# Tuning a minibinder against a Flavobacterium C1q domain protein

The target is a C1q domain-containing protein from Flavobacterium. Its site is a face of beta strands with flanking loops, where aromatic side chains alternate with glutamines and arginines.

Target sequence: MKNLQKTSKRLFLGIIILSLAITSSCSPEDGKDGKDGINGTNASIANTGFHVIPPETFDQSIPNITYTKVQFGVETTDDMNAFNTATSELTIPQNGFYHLSVTLKFFTALPDNSPVVVQLRKNGWQFKSFSQRLGAVPSININGDFSLNAGDVITVFIFQNTGAAQSLDRVANNTYFTGYRVY

Starting minibinder, 69 residues: MSKAEELRAKLKKLIEDAENGEMTPEKMDEIEAAYHAFAEAAEKEGPSKENEEYAEKVKKLIDYAYAKQ

Backbone model:
């Protein structure tokens, strides 16, 4: 029998980007009798929103050509008690289908056509990536809806290639990470 | 040696080192960062069939590595 482990160590062949863990969530665990669509019973959806913003004390420096975890130091909302500001990690508390959205802005305009990449990562591995060339408007967004499992650790990473370190703008309306469990 | 040639050599070494061990997020970050730097420098230096083919090869390797995670 062939030893497939040796083959995988020597060569990576690019075929398809696998960016999502595919797990069906049993979202309708709220309410005792949501089966019949009785509105009063199903209207009692637990609050699941979170909204986090940068540290109040500094604009984070993003080194040139270096994937860097974005720091979020303040929870304006964390209804699931899921975000750790010391590590800037969202730990998923319950299987579900989640909406996630990130807006990042650099403190100053970037040189024209600057390469920038933003990523959502699950347990260290990217599952959503967006690339854009930035310049005078130095803002980028990434978002989506994802099936996530309890215990998944979600982080935001950014890369830029301007030739120098670039600071993220800590103004709350310009840089934030937000979301909720859809079901 | 041109900027793209230096960055290509760095990228080749990172890929070779990764083939000799387990892939980690940190190793993938180094490879992907080196790939972006190489691709940008190669684009600025003008058309090169060798560089274009290598960039496409590495992009496919990166995509495959993510697909296996």
């Amino acid at each position: 029998m062939k030893n497939l482990q040796k083959t995988s160590k020597r060569l990576f062949l690019g075929i398809i980007i696998l960016s999502l863990a595919i797990t069906s969530s049993c979202s309708p665990e709220d309410g005792k009798d949501g089966k019949d669509g009785i509105n009063g019973t199903n209207a009692s959806i637990a609050n699941t929103g979170f909204h986090v913003i940068p540290p109040e004390t500094f604009d984070q420096s993003i080194p040139n050509i270096t994937y860097t975890k974005v720091q979020f130091g303040v929870e304006t909302t964390d209804d699931m008690n899921a975000f750790n500001t010391a590590t800037s990690e969202l730990t998923i508390p319950q299987n579900g289908f989640y909406h996630l959205s990130v807006t990042l802005k650099f403190f100053t305009a970037l040189p024209d056509n600057s390469p920038v990449v933003v990523q959502l990562r699950k347990n260290g591995w990217q599952f959503k990536s967006f690339s854009q060339r930035l310049g005078a408007v130095p803002s980028i967004n990434i978002n989506g809806d994802f099936s996530l499992n309890a215990g998944d650790v979600i982080t935001v990473f950014i890369f830029q290639n301007t030739g120098a370190a670039q600071s993220l703008d800590r103004v709350a309306n310009n840089t934030y990470f937000t979301g909720y469990r859809v079901y | 040696m041109s900027k793209a040639e230096e960055l290509r050599a760095k990228l080749k070494k990172l890929i070779e080192d990764a083939e000799n061990g387990e892939m980690t997020p940190e190793k993938m970050d180094e490879i992907e960062a080196a790939y972006h730097a190489f691709a940008e420098a190669a684009e600025k230096e003008g058309p090169s069939k060798e560089n274009e083919e290598y960039a496409e090869k590495v992009k496919k390797l990166i995509d495959y590595a993510y697909a296996k995670q």

The structures and changes in binding described here are predicted, not measured. Each mutant is built on, and compared with, the best design so far, which we call the template. All edits are in the binder.

## Helices 2 and 3 against the strands

The first edit, E40D, shortens a helix 2 glutamate that forms a salt bridge with target Arg133. This mutant is predicted to perform better than the starting design and becomes the template. Asp40 keeps the bridge and adds contact with target Pro115, while the binder shifts and its His36 meets target Val117. The shorter acid may let the helix sit more snugly.

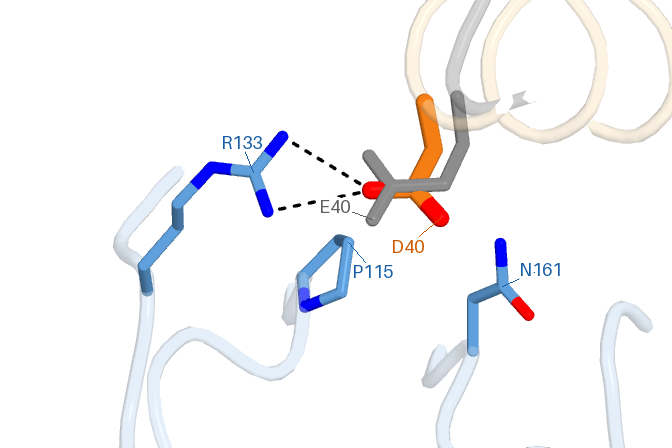
E40D beside target Pro115 and Arg133, with the old side chain gray, the new one orange and target residues blue. The close-ups each come from a single predicted structure, whose polar contacts are dashed; some don't hold up in repeat predictions, and the text doesn't count them.

Y66F removes the hydroxyl from a helix 3 tyrosine lying against target Trp125 and Gln126. Modelled association is disfavored relative to the template. The binder shifts, but Phe66 touches the same residues, so the contacts leave the loss unexplained.

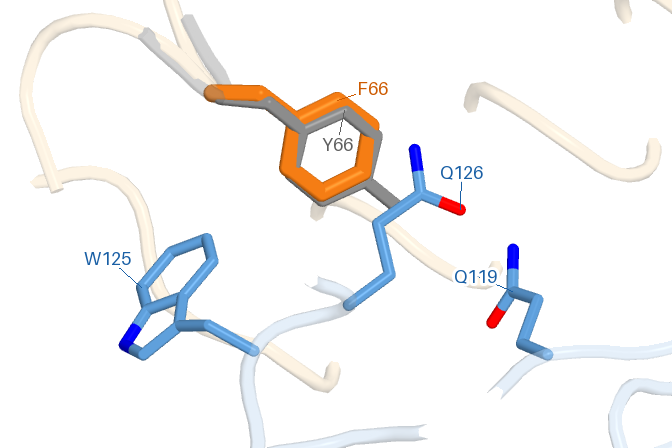
Y66F with target Gln119, Trp125 and Gln126.

E32Y, A33I and H36N alter the middle of helix 2. In the template, Glu32 touches target Tyr67 and hydrogen-bonds to Gln119, Ala33 meets target Ile65 and Phe159, and His36 sits against target Tyr67, Val117 and Phe159, hydrogen-bonding to the tyrosine. With these edits, the binder is expected to bind far worse. It docks differently: Tyr32 loses the hydrogen bond, Ile33 adds target Tyr67, and Asn36 has no lasting partner. Either extra bulk or the missing histidine could be responsible.

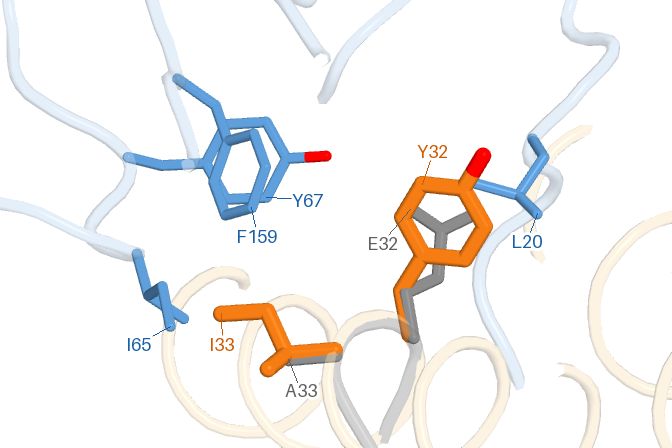
A33I and E32Y near target Ile65, Tyr67 and Phe159, with the old binder overlaid on the new pose.

## The two ends of helix 2

D29H replaces an aspartate that rests on target Tyr67 and forms a salt bridge with Arg121. Predicted affinity falls sharply. His29 touches and hydrogen-bonds to the arginine, but the binder shifts, parting its Met23 from target Trp125 and its Ala33 from target Ile65. A largely neutral ring is probably a poor substitute for the charge pair.

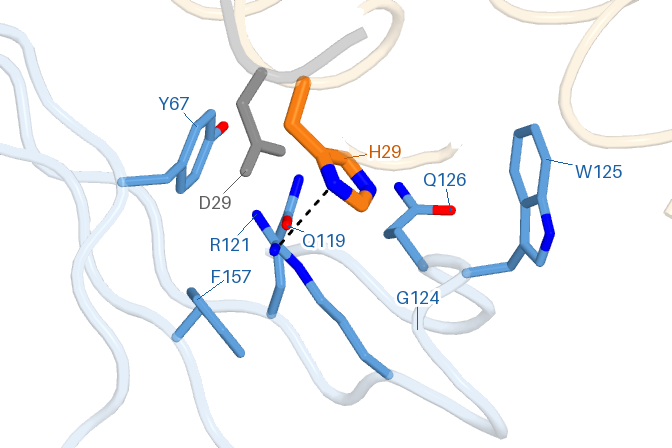
D29H among target Tyr67, Arg121 and Trp125.

P25I changes the proline at the start of helix 2, which nestles against target Gly124 and Trp125. The mutant is computed to perform on a par with the template, which stays. Ile25 makes the same contacts, although binder Met23 leaves the tryptophan. Another nonpolar side chain can apparently serve here.

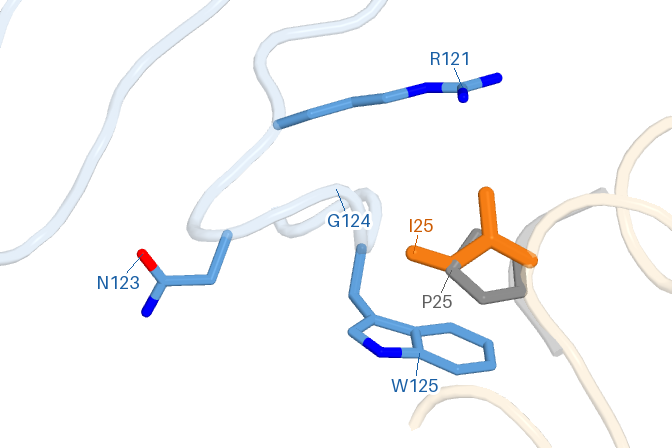
P25I by target Gly124 and Trp125, with the old binder overlaid on the new pose.

At the helix's other end, E43V replaces the second acid paired with target Arg133. Predicted association is less favorable than the template's. Val43 makes no persistent contact, suggesting that a polar partner for the arginine is useful even with binder Asp40 present.

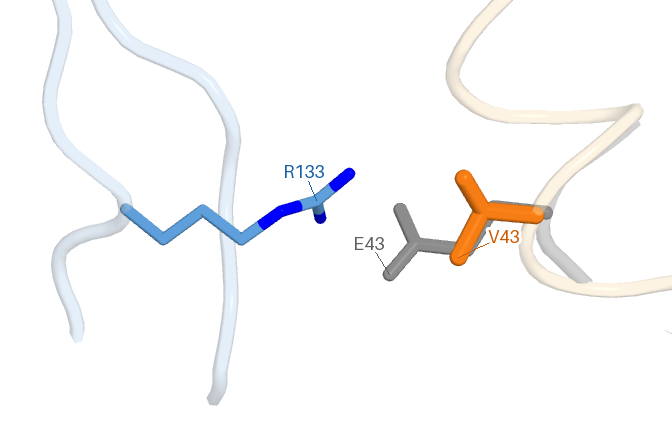
E43V and target Arg133.

## Along the face of helix 2

E30K reverses a charge that has no regular target contact, and A37V enlarges an alanine touching target Ile65. With both, the binder is expected to bind better, and this mutant becomes the template. Lys30 remains unengaged, and Val37 holds the isoleucine while binder Ala33 lets go of it. Valine may fill the space better, but we cannot separate that from the charge change.

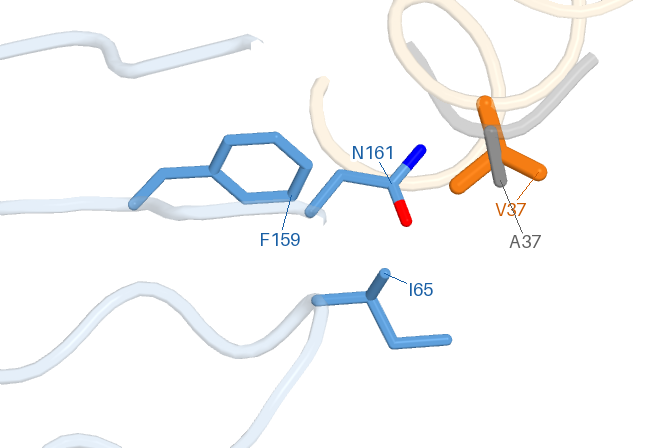
A37V with target Ile65, Phe159 and Asn161.

E43D shortens the glutamate bridging to target Arg133. Predicted affinity is about unchanged, and the template keeps Glu43. Asp43 preserves the salt bridge as the binder shifts, so the exact reach seems unimportant.

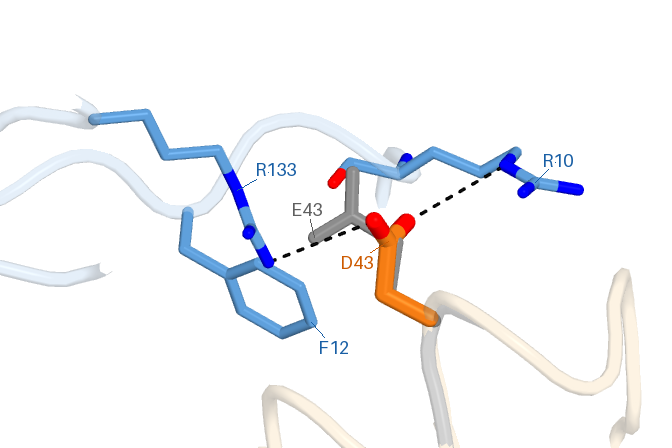
E43D with target Arg10, Phe12 and Arg133, the old binder overlaid on the new pose.

E32M and A33I replace the glutamate engaging target Tyr67 and Gln119 and the alanine touching target Phe159. This mutant is modelled to perform worse than the template. Met32 keeps only the tyrosine contact, Ile33 adds target Thr66 and Tyr67, and the shifted binder lays Met28 on target Trp125. The extra contacts may reflect crowding, or may not repay the lost hydrogen bond.

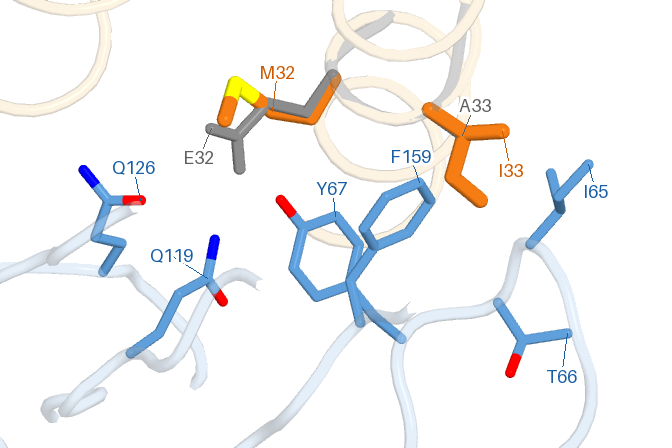
A33I and E32M near target Tyr67, Gln119 and Phe159, with the old binder overlaid on the new pose.

## Around target Tyr67, Arg121 and Trp125

T24D, D29N and E32L come together. Thr24, in the loop before helix 2, only grazes target Trp125, while Asp29 pairs with target Arg121 and Glu32 bonds to target Gln119, both also touching Tyr67. Computed association is strongly disfavored. The binder sits in a different orientation, with Asp24 still peripheral. Asn29 and Leu32 retain the tyrosine, but the salt bridge becomes a hydrogen bond and the glutamine bond disappears. As with D29H, losing the charge at 29 is a likely contributor.

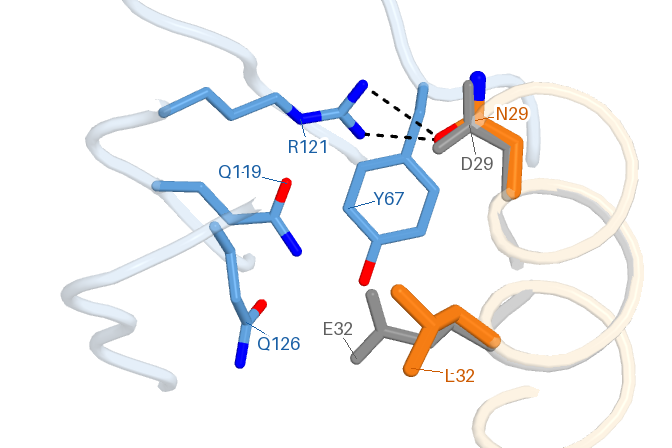
E32L and D29N with target Tyr67, Gln119 and Arg121.

M23R, D29E and A33N change the residues meeting target Trp125, Arg121 and Phe159, respectively. The resulting binder is expected to bind worse. Arg23 and Glu29 keep their predecessors' contacts, salt bridge included, while Asn33 trades the phenylalanine for target Tyr67 and a hydrogen bond to the Ile65 backbone. Polar groups at two nonpolar contacts may be costly, as may the longer acid.

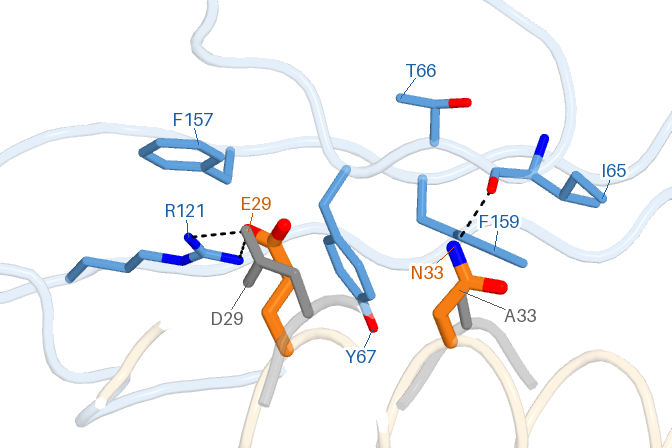
A33N and D29E among target Ile65, Tyr67, Arg121 and Phe159.

P25V, E32V and E43Q replace the proline on target Gly124 and Trp125 and the glutamates bonded to target Gln119 and Arg133. Together they leave predicted affinity roughly as it is, and are not carried forward. Val25 keeps the proline's contacts, Val32 touches only target Tyr67, and Gln43 hydrogen-bonds to the arginine. Binder Met28 and Ala33 pick up target Trp125 and Tyr67, respectively, perhaps offsetting the reduced polar interactions.

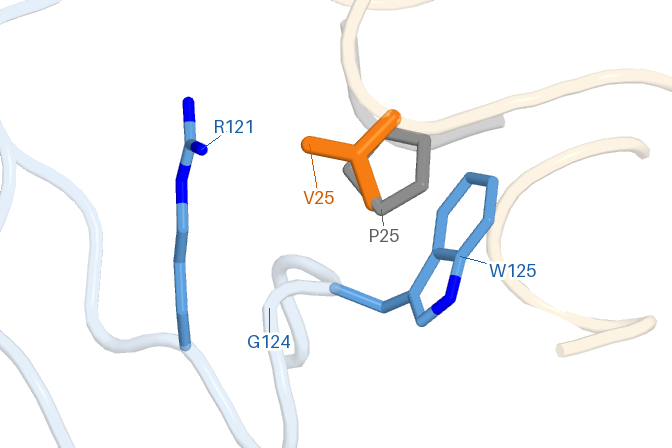
P25V beside target Arg121, Gly124 and Trp125.

D29E, E32W and Q69M alter the two acids on target Tyr67 and the terminal glutamine on target Trp125. This mutant is predicted to perform far worse than the template. Glu29 keeps its salt bridge, Met69 stays on the tryptophan, and Trp32 retains the tyrosine but bonds to target Gln126 instead of Gln119. The binder shifts, possibly to accommodate the larger side chains at 29 and 32.

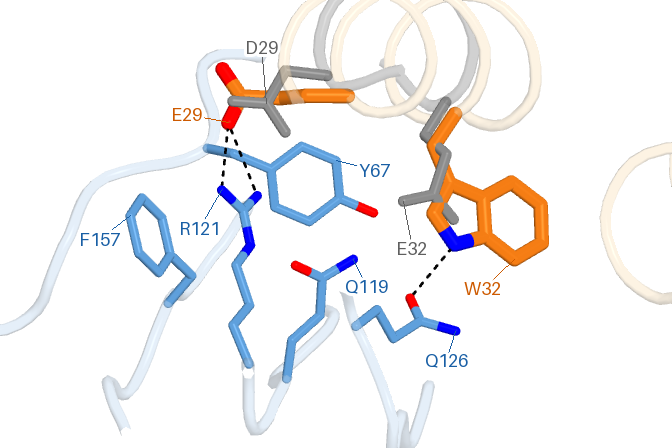
E32W and D29E with target Tyr67, Gln119, Arg121 and Gln126.

## Target Gln126 and the neighboring surface

H36E replaces the histidine that hydrogen-bonds to target Tyr67 and touches Val117 and Phe159, while Y66R replaces the ring on target Trp125 and Gln126. Modelled association is on par with the template, which is retained. In the shifted complex, Glu36 keeps the packing without the hydrogen bond, and Arg66 leaves the tryptophan but hydrogen-bonds to the glutamine's backbone and side chain. A gain and a loss may be cancelling.

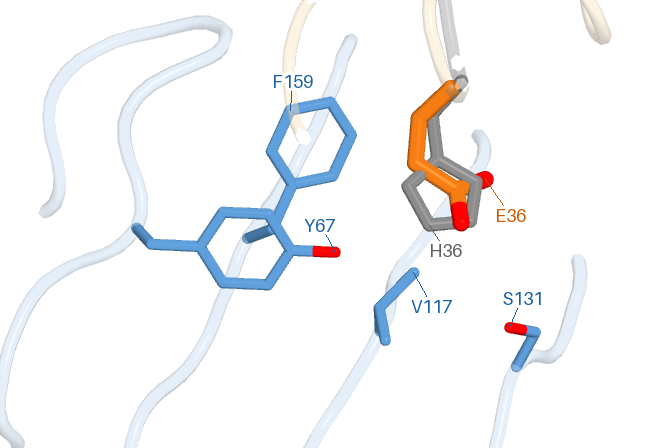
H36E with target Tyr67, Val117, Ser131 and Phe159.

E26P, E32D and Y66N change an unengaged glutamate early in helix 2, the acid bonded to target Gln119, and the tyrosine on target Trp125 and Gln126. With these edits the binder is expected to bind better, and it becomes the template. Asp32 hydrogen-bonds to both target Tyr67 and Gln119, Asn66 bonds to the target Gln126 backbone, and Pro26 stays off the interface.

Elsewhere, target Tyr67 gains binder Ala33 but loses its contact with Asp29 and its bond to His36. Binder Met28 reaches target Trp125, and binder Lys44 approaches the like-charged target Arg133. Hydrogen bonds from short side chains plausibly help, and proline suits a helix's first turn, but no edit is tested alone.

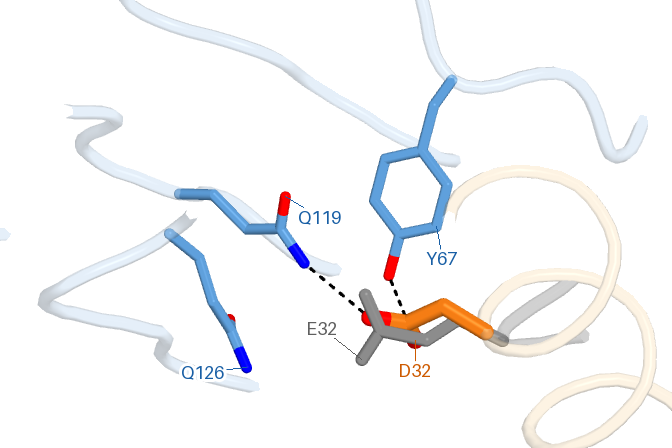
E32D with target Tyr67, Gln119 and Gln126.

M23H, P25L and N66D replace two residues lying on target Trp125 and the asparagine bonded to the target Gln126 backbone. Predicted affinity drops steeply. The binder shifts, His23 only brushes the tryptophan, and Leu25 keeps the proline's contacts. Binder Asp66 and Asp32 hydrogen-bond to the glutamine, but the backbone bond is gone. Aspartate lacks asparagine's side-chain donor, which could explain part of the loss, alongside poorer cover of the tryptophan.

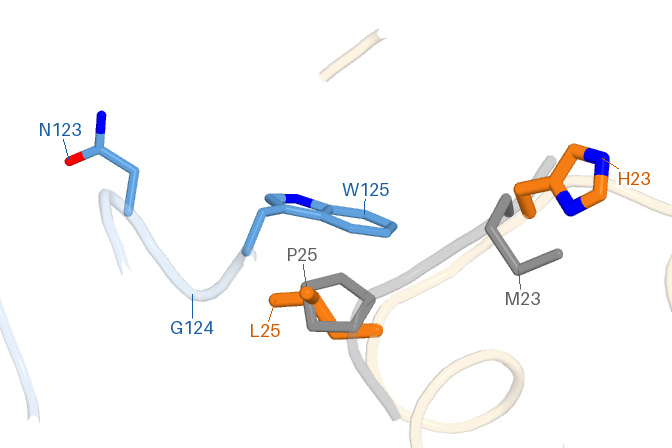
P25L and M23H beside target Asn123, Gly124 and Trp125.

## The whole interface

The best design carries E26P, E30K, E32D, A37V, E40D and Y66N. It is predicted to bind far better than the start, with a confidently modelled interface.

Final sequence: MSKAEELRAKLKKLIEDAENGEMTPPKMDKIDAAYHVFADAAEKEGPSKENEEYAEKVKKLIDYANAKQ

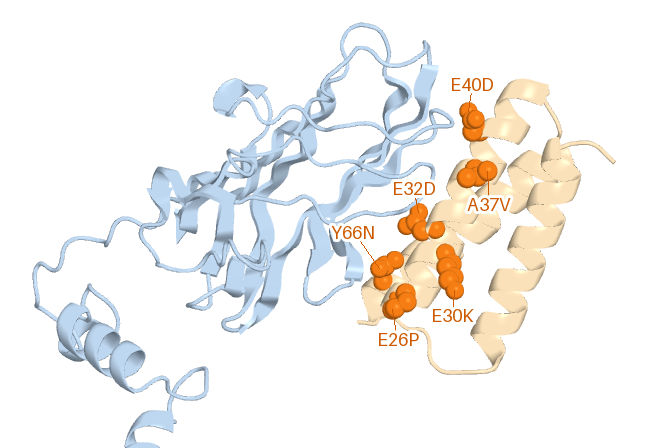
The final complex, with the target pale blue, the binder pale orange and side chains that differ from the start as orange spheres.

The predictions favor a helix with short acids facing both target arginines: Asp29 for Arg121 and Asp40 for Arg133, supported by an acid, or possibly glutamine, at binder position 43. Between them, the best combination has Asp32 at target Tyr67 and Gln119, a small Ala33, His36 against target Val117 and Phe159, and Val37 on target Ile65. Nonpolar binder residues at 23, 25 and 28 cover target Trp125, and a hydrogen-bond donor at 66 suits target Gln126.

Single edits argue against histidine at 29, valine at 43 and phenylalanine at 66. Combined edits suggest, less certainly, avoiding a neutral or longer residue at 29, aromatics at 32, larger side chains at 33, polar replacements for Met23 and an acid at 66.